Client: The target is an H-NS histone family protein from Betaproteobacteria.

Target sequence: MKLDDDDYPPEKLAALRTVRKLVEFWNISPQELRGPLPPAPPAPAPGALPIRYRHPVSGETWDGQGEHPAWLRDALLKQGYTVDELKRAVTQPAGDDAA

Starting binder: SLRRRMERAMYQEILYAVAVIQIEVNNVLDDRDYYSIRAIRAFIRFIKAHKRFTKMARKRMRSAKIRRRLKSLIRELQSFINIIKQVLREKMAS

In silico complex, binder last:
């Protein structure tokens, strides 16, 4: 499921594409955005920790690597969580009310 | 209005992109030895590119609230640049 750029993680390509769409909305030339894309971010460590982020309420988890889960975007954009809160929830699954 | 809706949508996409960058910063910090100097340099350039886009977007916003929020995101992106530059200095010194 490649998006025409094999050297970049899919999540970063999606973010760059989104920023480009918004820049086009504001009349910034697409040619200004068609310069070389930055090299891919660091590859994820193989066999590293399996869980790095957790939703504090639903309990859904993610290892921080590869494709972004749908719950992550909702948590950050609709529910007001910060990345730090999702990271802390791995070790504090019931939030401040954990016993 | 259509303009206000588009400004909010643009802000939300930038907010998500900054959160994704923070996740990648955390990955670098958690697994420092896995990442090469070349990868770290590339990441710095990538964060700087997003900072430039966020600055351009902010100049075009009419909403004062969104402009203030974008200013905060620009500061966050600068702090991420500083953090990753420190990782680079440490890896080059070892």
């Amino acid at each position: 499921m490649k998006l025409d750029d094999d050297d970049y993680p899919p999540e970063k390509l999606a973010a760059l594409r989104t920023v480009r769409k918004l820049v086009e909305f504001w009349n910034i030339s697409p040619q200004e955005l068609r310069g070389p894309l930055p090299p891919a971010p660091p590859a994820p460590a193989p066999g590293a920790l399996p869980i790095r982020y957790r939703h504090p309420v639903s309990g859904e988890t993610w290892d921080g690597q590869g494709e972004h889960p749908a719950w992550l975007r909702d948590a950050l954009l609709k529910q007001g969580y910060t990345v730090d809160e999702l990271k802390r929830a791995v070790t504090q699954p019931a939030g401040d009310d954990a016993a | 209005s259509l303009r206000r809706r588009m400004e909010r949508a643009m802000y939300q996409e930038i907010l998500y992109a900054v959160a994704v960058i923070q996740i990648e910063v955390n990955n670098v910090l958690d697994d420092r030895d896995y990442y090469s100097i070349r990868a770290i340099r590339a990441f710095i350039r990538f964060i700087k590119a997003h900072k430039r886009f966020t600055k351009m977007a902010r100049k075009r916003m009419r909403s004062a609230k969104i402009r203030r929020r974008l200013k905060s995101l620009i500061r966050e992106l600068q702090s991420f640049i500083n953090i990753i530059k420190q990782v680079l200095r440490e890896k080059m010194a070892s």

Consultant: Everything said here about structures and binding comes from computed predictions, not measurements.

Client: What does Ala39Tyr do in the binder's second helix?

Consultant: It is predicted to be beneficial. Alanine makes no lasting contact, whereas tyrosine reaches the target's Ala40, in a proline-rich loop. The larger side chain probably covers surface that a methyl group cannot reach. This mutant becomes the baseline.

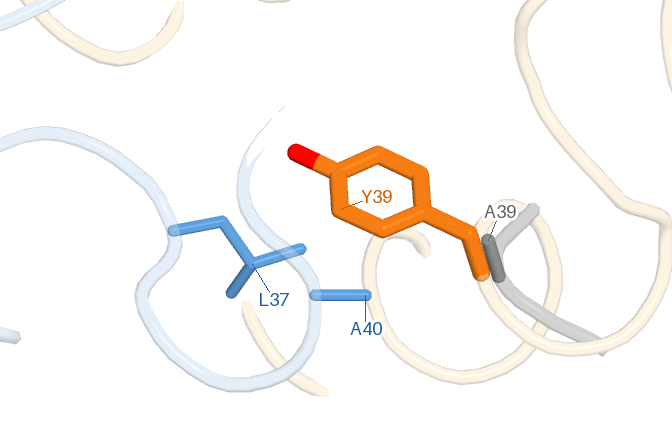
Ala39Tyr, with the old side chain in gray, the new one in orange, and target residues Leu37 and Ala40 in blue. These views use one predicted model apiece and draw its polar contacts as dashes; the text goes by what most predictions agree on, which may be fewer bonds.

Client: And Ala19Leu, in the first helix?

Consultant: That mutant is expected to be a weaker binder. Leucine keeps alanine's contact with target Leu76 and adds Val83, but the binder shifts. Its Phe46 gains target Pro36, while its Gln22 loses a hydrogen bond to target Asp84 and its Tyr39 leaves Ala40. The site may be too tight for leucine, and alanine stays.

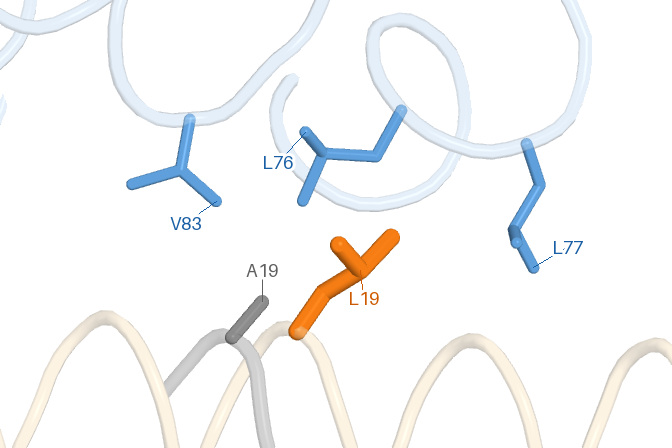
Ala19Leu beside target Leu76, Leu77 and Val83.

Client: What about Glu13Met, Gln22Tyr, Asn26Ile and Asp31Tyr together?

Consultant: They are predicted to destabilize the complex greatly. In the baseline, binder Glu13 and Asp31 form salt bridges with target Arg73 and Arg52, while binder Gln22 and Asn26 hydrogen-bond to target Asp84 and Tyr53. The mutant cannot be placed reliably. Losing those polar partners is a plausible cause, though no single change can be blamed.

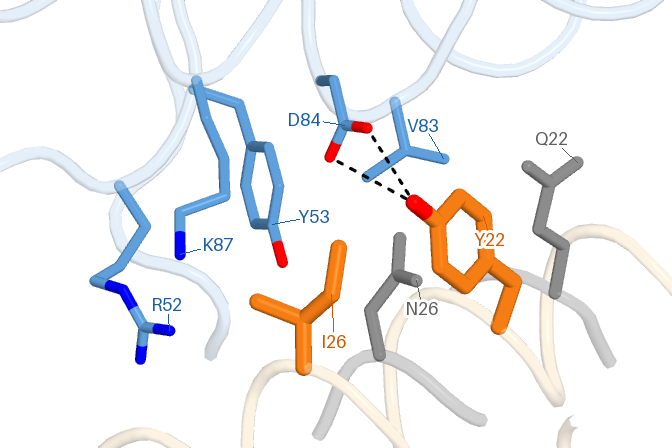
Asn26Ile and Gln22Tyr near target Tyr53, Val83, Asp84 and Lys87.

Client: How does the combination of Leu15Ile, Tyr39Ile, Arg45Glu and Phe53His fare?

Consultant: It is predicted to be deleterious, so the baseline stands. Binder positions 15 and 53 lose their hydrophobic contacts with target Leu77 and Val19, and position 45 remains off the interface. In a shifted pose, Ile39 meets target Trp26 instead of Ala40, binder Ala42 gains target Phe25, and binder Tyr34 trades target Ala43 for Pro41. The gains apparently fail to cover the losses.

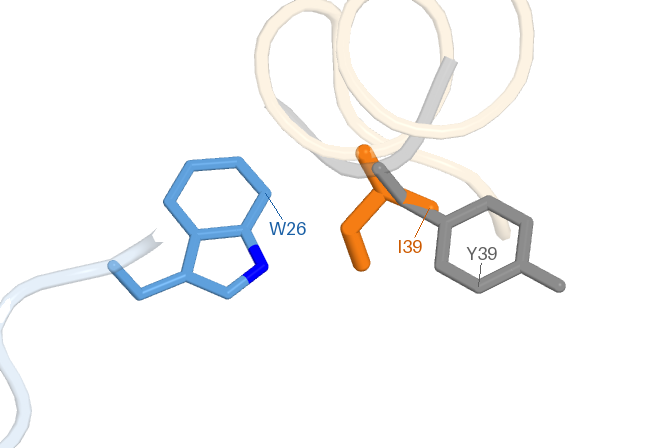
Tyr39Ile with target Trp26.

Client: What happens with Asn27Gln, in the first helix?

Consultant: A much weaker binder is expected. Asn27 hydrogen-bonds to the backbone of target Gly64, and with glutamine no dependable binding arrangement emerges. Both carry an amide, which suggests that the length of the side chain matters here.

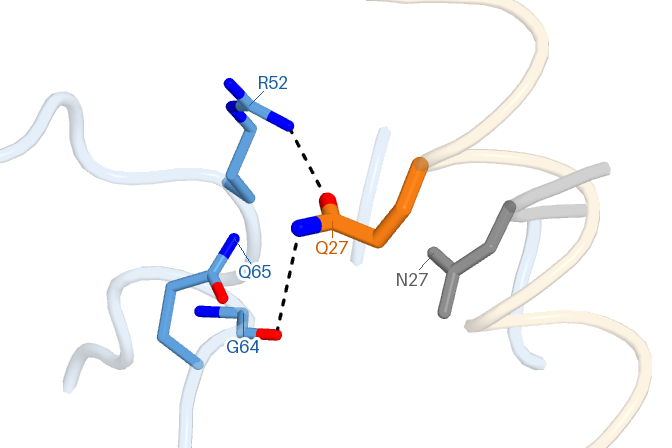
Asn27Gln near target Arg52, Gly64 and Gln65.

Client: And Met10Trp with Asp30Leu, Phe43Ile and Arg62Leu?

Consultant: This set is predicted to be strongly deleterious, leaving the binder's position uncertain. Of the replaced residues, only Asp30 steadily engages the target, through salt bridges to Arg52 and Lys87. Leucine cannot pair with those positive charges, although the other changes may also contribute.

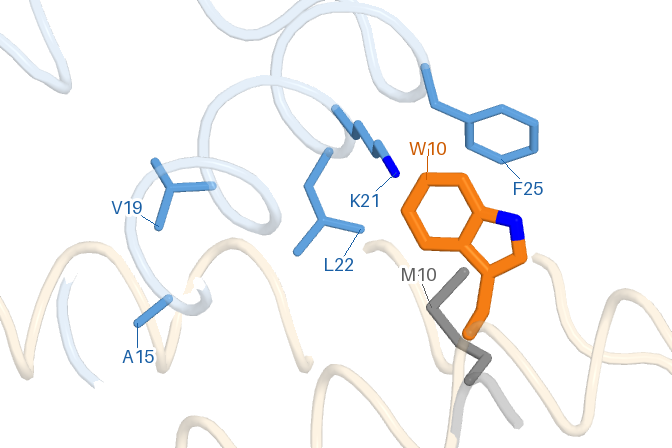
Met10Trp near target Val19, Leu22 and Phe25.

Client: What about Leu2Pro, at the start of the binder?

Consultant: The change is predicted to be neutral and is not kept. The pose shifts, but neither residue holds on to the target. Proline is often tolerated in a helix's first turn, which may apply here.

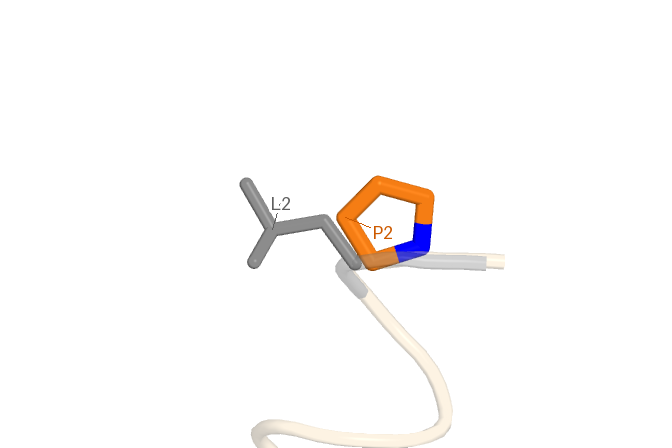
Leu2Pro, with no target residue close enough to show.

Client: Suppose the changes are Asp30Glu, Phe43Tyr, Met56Phe and Arg62Trp?

Consultant: They are predicted to destabilize the complex severely, and no trustworthy pose remains. Again, only Asp30 has steady target contacts beforehand. Glutamate keeps its charge but may overreach target Arg52 and Lys87. The accompanying aromatic changes could equally be responsible.

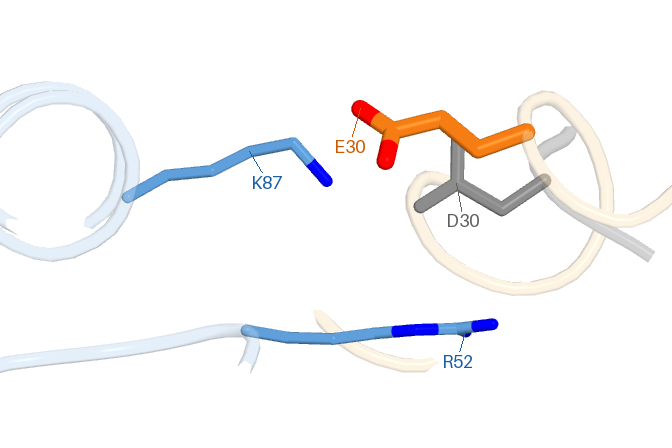
Asp30Glu with target Arg52 and Lys87.

Client: How about Tyr34Arg, in the loop after the binder's first helix?

Consultant: This mutant is expected to be a stronger binder and becomes the baseline. Tyrosine rests against target Pro42 and Ala43, hydrogen-bonding to the Ala43 backbone. Arginine still touches Pro42 and bonds to the backbones of both. Its flexible chain and hydrogen-bond donors probably suit the exposed carbonyls of this loop. Binder Tyr39 also gains contact with target Pro41, and binder Asp30 nestles against target Arg52.

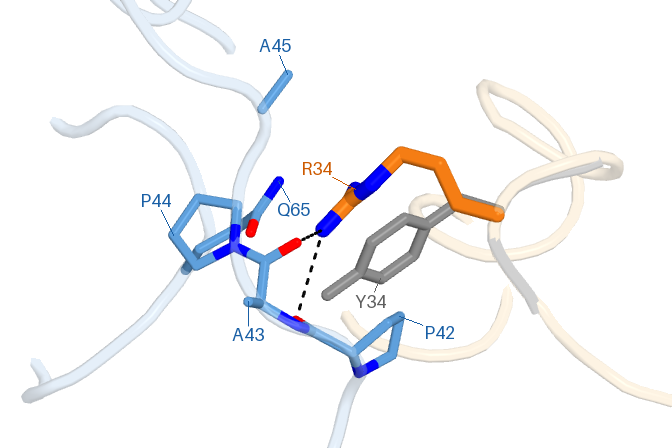
Tyr34Arg beside target Pro42, Ala43, Pro44 and Gln65.

Client: What does Tyr16Met do in the first helix?

Consultant: It is predicted to be neutral, so the baseline keeps tyrosine. Methionine gives up the hydrogen bond to target His68 but still lies against Arg73, Leu76 and Leu77. Hydrophobic coverage seems to matter more here than that bond.

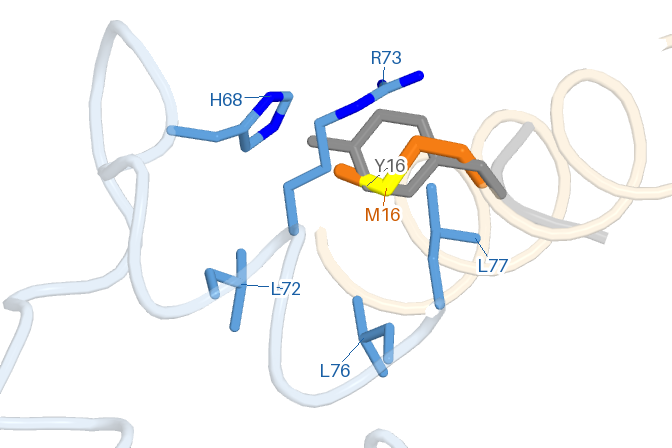
Tyr16Met among target His68, Arg73, Leu76 and Leu77.

Client: And Phe46Tyr, in the second helix?

Consultant: Predicted binding is about the same, and the baseline stays. Either ring lies along target Leu37 and Pro38, with tyrosine touching Pro36 in place of Pro39. Binder Asp31 loses its salt bridge to target Arg52, with no evident net cost.

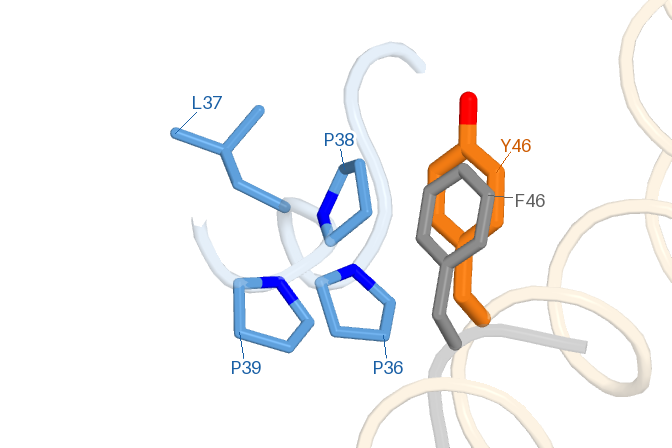
Phe46Tyr along target Pro36, Leu37, Pro38 and Pro39.

Client: What about Ile84Met, in the third helix?

Consultant: This too is predicted to be neutral and is left out. Neither side chain steadily touches the target. Binder Arg34 picks up a hydrogen bond to target Gln65 without apparent benefit.

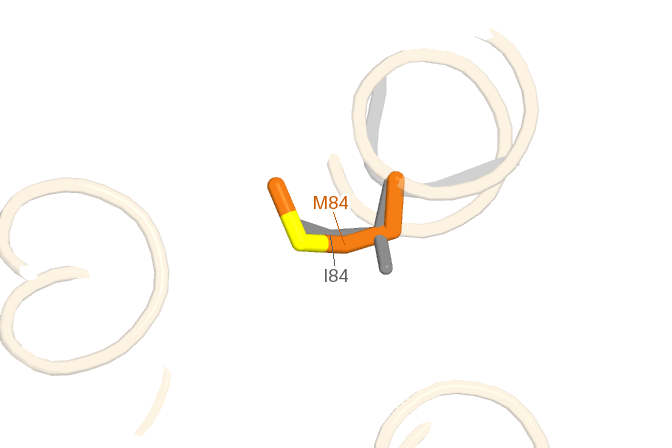
Ile84Met, with no target residue near enough to draw.

Client: How does Asn26Trp fare in the first helix?

Consultant: It is expected to give a far weaker binder. Asparagine's hydrogen bond to target Tyr53 disappears, and tryptophan leans on target Lys87 instead. The bridge from binder Asp31 to target Arg52 also goes, but the neutral Phe46Tyr mutant loses that too. The likelier cause is bulk replacing a small polar partner.

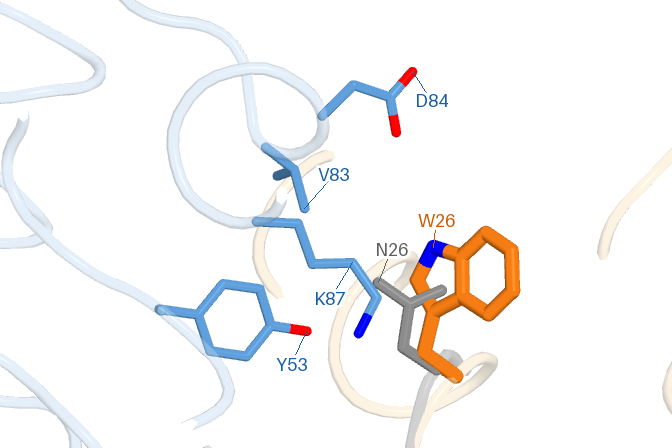
Asn26Trp near target Tyr53, Val83, Asp84 and Lys87.

Client: What follows from Asn27Val, Asp30Pro, Arg34Leu and Tyr39Met?

Consultant: The combination is predicted to be highly deleterious, with no reliable placement on the target. It removes the side chains that bond to target Gly64, Arg52, Lys87, Pro42 and Ala43, and replaces the ring lying along target Pro39 through Pro42. Proline may also distort the helix. These effects cannot be separated.

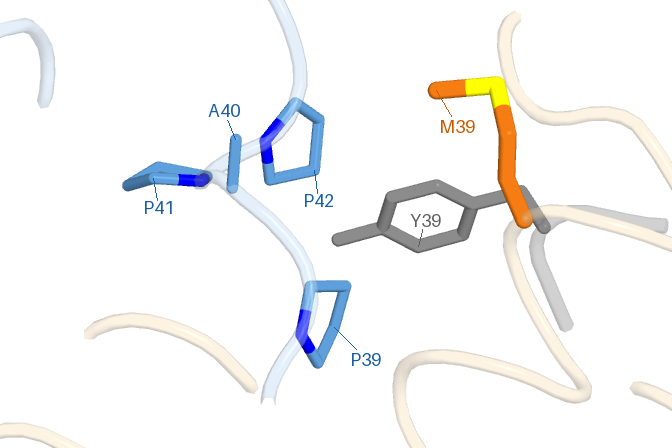
Tyr39Met beside target Pro39, Ala40, Pro41 and Pro42.

Client: And Met10Ile, Ala19Val, Val20Leu and Gln22Phe, all in the first helix?

Consultant: These are predicted to destabilize the complex sharply. The original residues touch target Trp26, Leu76, His68 and Val83, respectively, but the mutant's pose is too uncertain to assign contacts. Phenylalanine cannot make Gln22's hydrogen bond to target Asp84, and the added bulk may crowd this helix face.

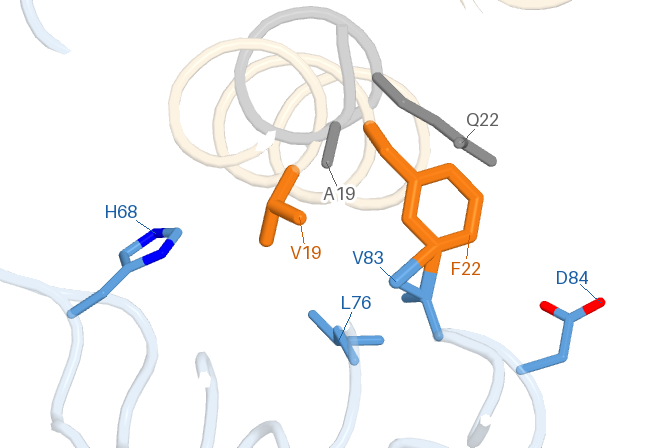
Gln22Phe and Ala19Val near target His68, Leu76, Val83 and Asp84.

Client: What about Tyr16Met, Tyr39Leu, Phe46Tyr and Met61Tyr?

Consultant: Together they are predicted to stabilize the complex, and all are kept. Met16 touches target His68, Arg73, Leu76 and Leu77, without tyrosine's hydrogen bond. Leu39 covers target Pro39 through Pro41 but not Pro42, Tyr46 keeps phenylalanine's contacts, and position 61 leaves target Trp26.

The pose shifts, bringing binder Val20 and Glu24 against target Pro38, and binder Asn26 against target Lys87. Binder Ala19, Val20 and Arg34 let go of target Leu76, His68 and Ala43, respectively. Since Tyr16Met and Phe46Tyr are each predicted to be neutral alone, the gain may come from the other changes or from the combination.

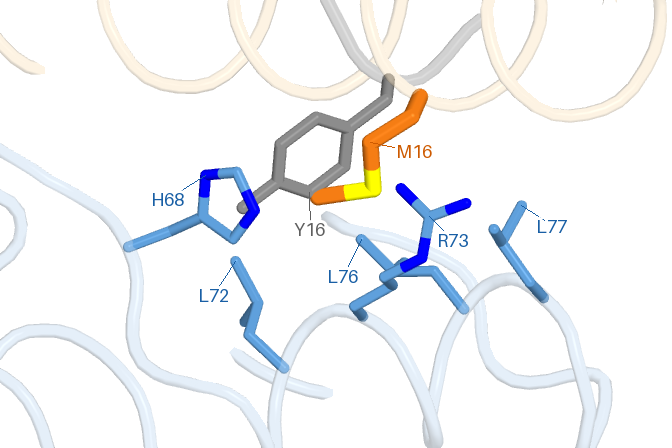
Tyr16Met with target His68, Leu72, Arg73, Leu76 and Leu77.

Client: Which design is best overall?

Consultant: That last mutant, which is expected to be a far stronger binder than the starting design. It carries Tyr16Met, Tyr34Arg, Ala39Leu, Phe46Tyr and Met61Tyr.

Final binder: SLRRRMERAMYQEILMAVAVIQIEVNNVLDDRDRYSIRLIRAFIRYIKAHKRFTKMARKRYRSAKIRRRLKSLIRELQSFINIIKQVLREKMAS

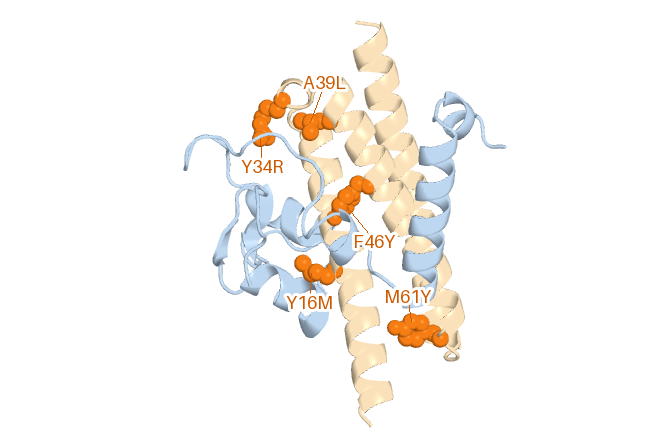
The whole final complex, with the target in pale blue, the binder in pale orange, and side chains that differ from the start as orange spheres.

Client: So what does this target want from a binder?

Consultant: The predictions favor a first helix with precisely placed polar groups. Single changes support Asn26 for target Tyr53 and Asn27 for the target's Gly64 backbone. Binder Glu13, Gln22 and Asp30 pair with target Arg73, Asp84, and Arg52 plus Lys87, though they are only ever changed in groups. Alongside them, hydrophobic Leu15 and methionine or tyrosine at 16 cover the patch around target Leu77, while binder Ile23 meets target Tyr53, Trp62 and Val83.

For the target's proline-rich loop, the predictions favor arginine at binder position 34 to bond with the backbone, an aromatic ring at 46, and tyrosine at 39, or leucine in the final combination. They disfavor leucine at 19, tryptophan at 26, a longer amide at 27, and wholesale replacement of polar contacts with hydrophobic side chains.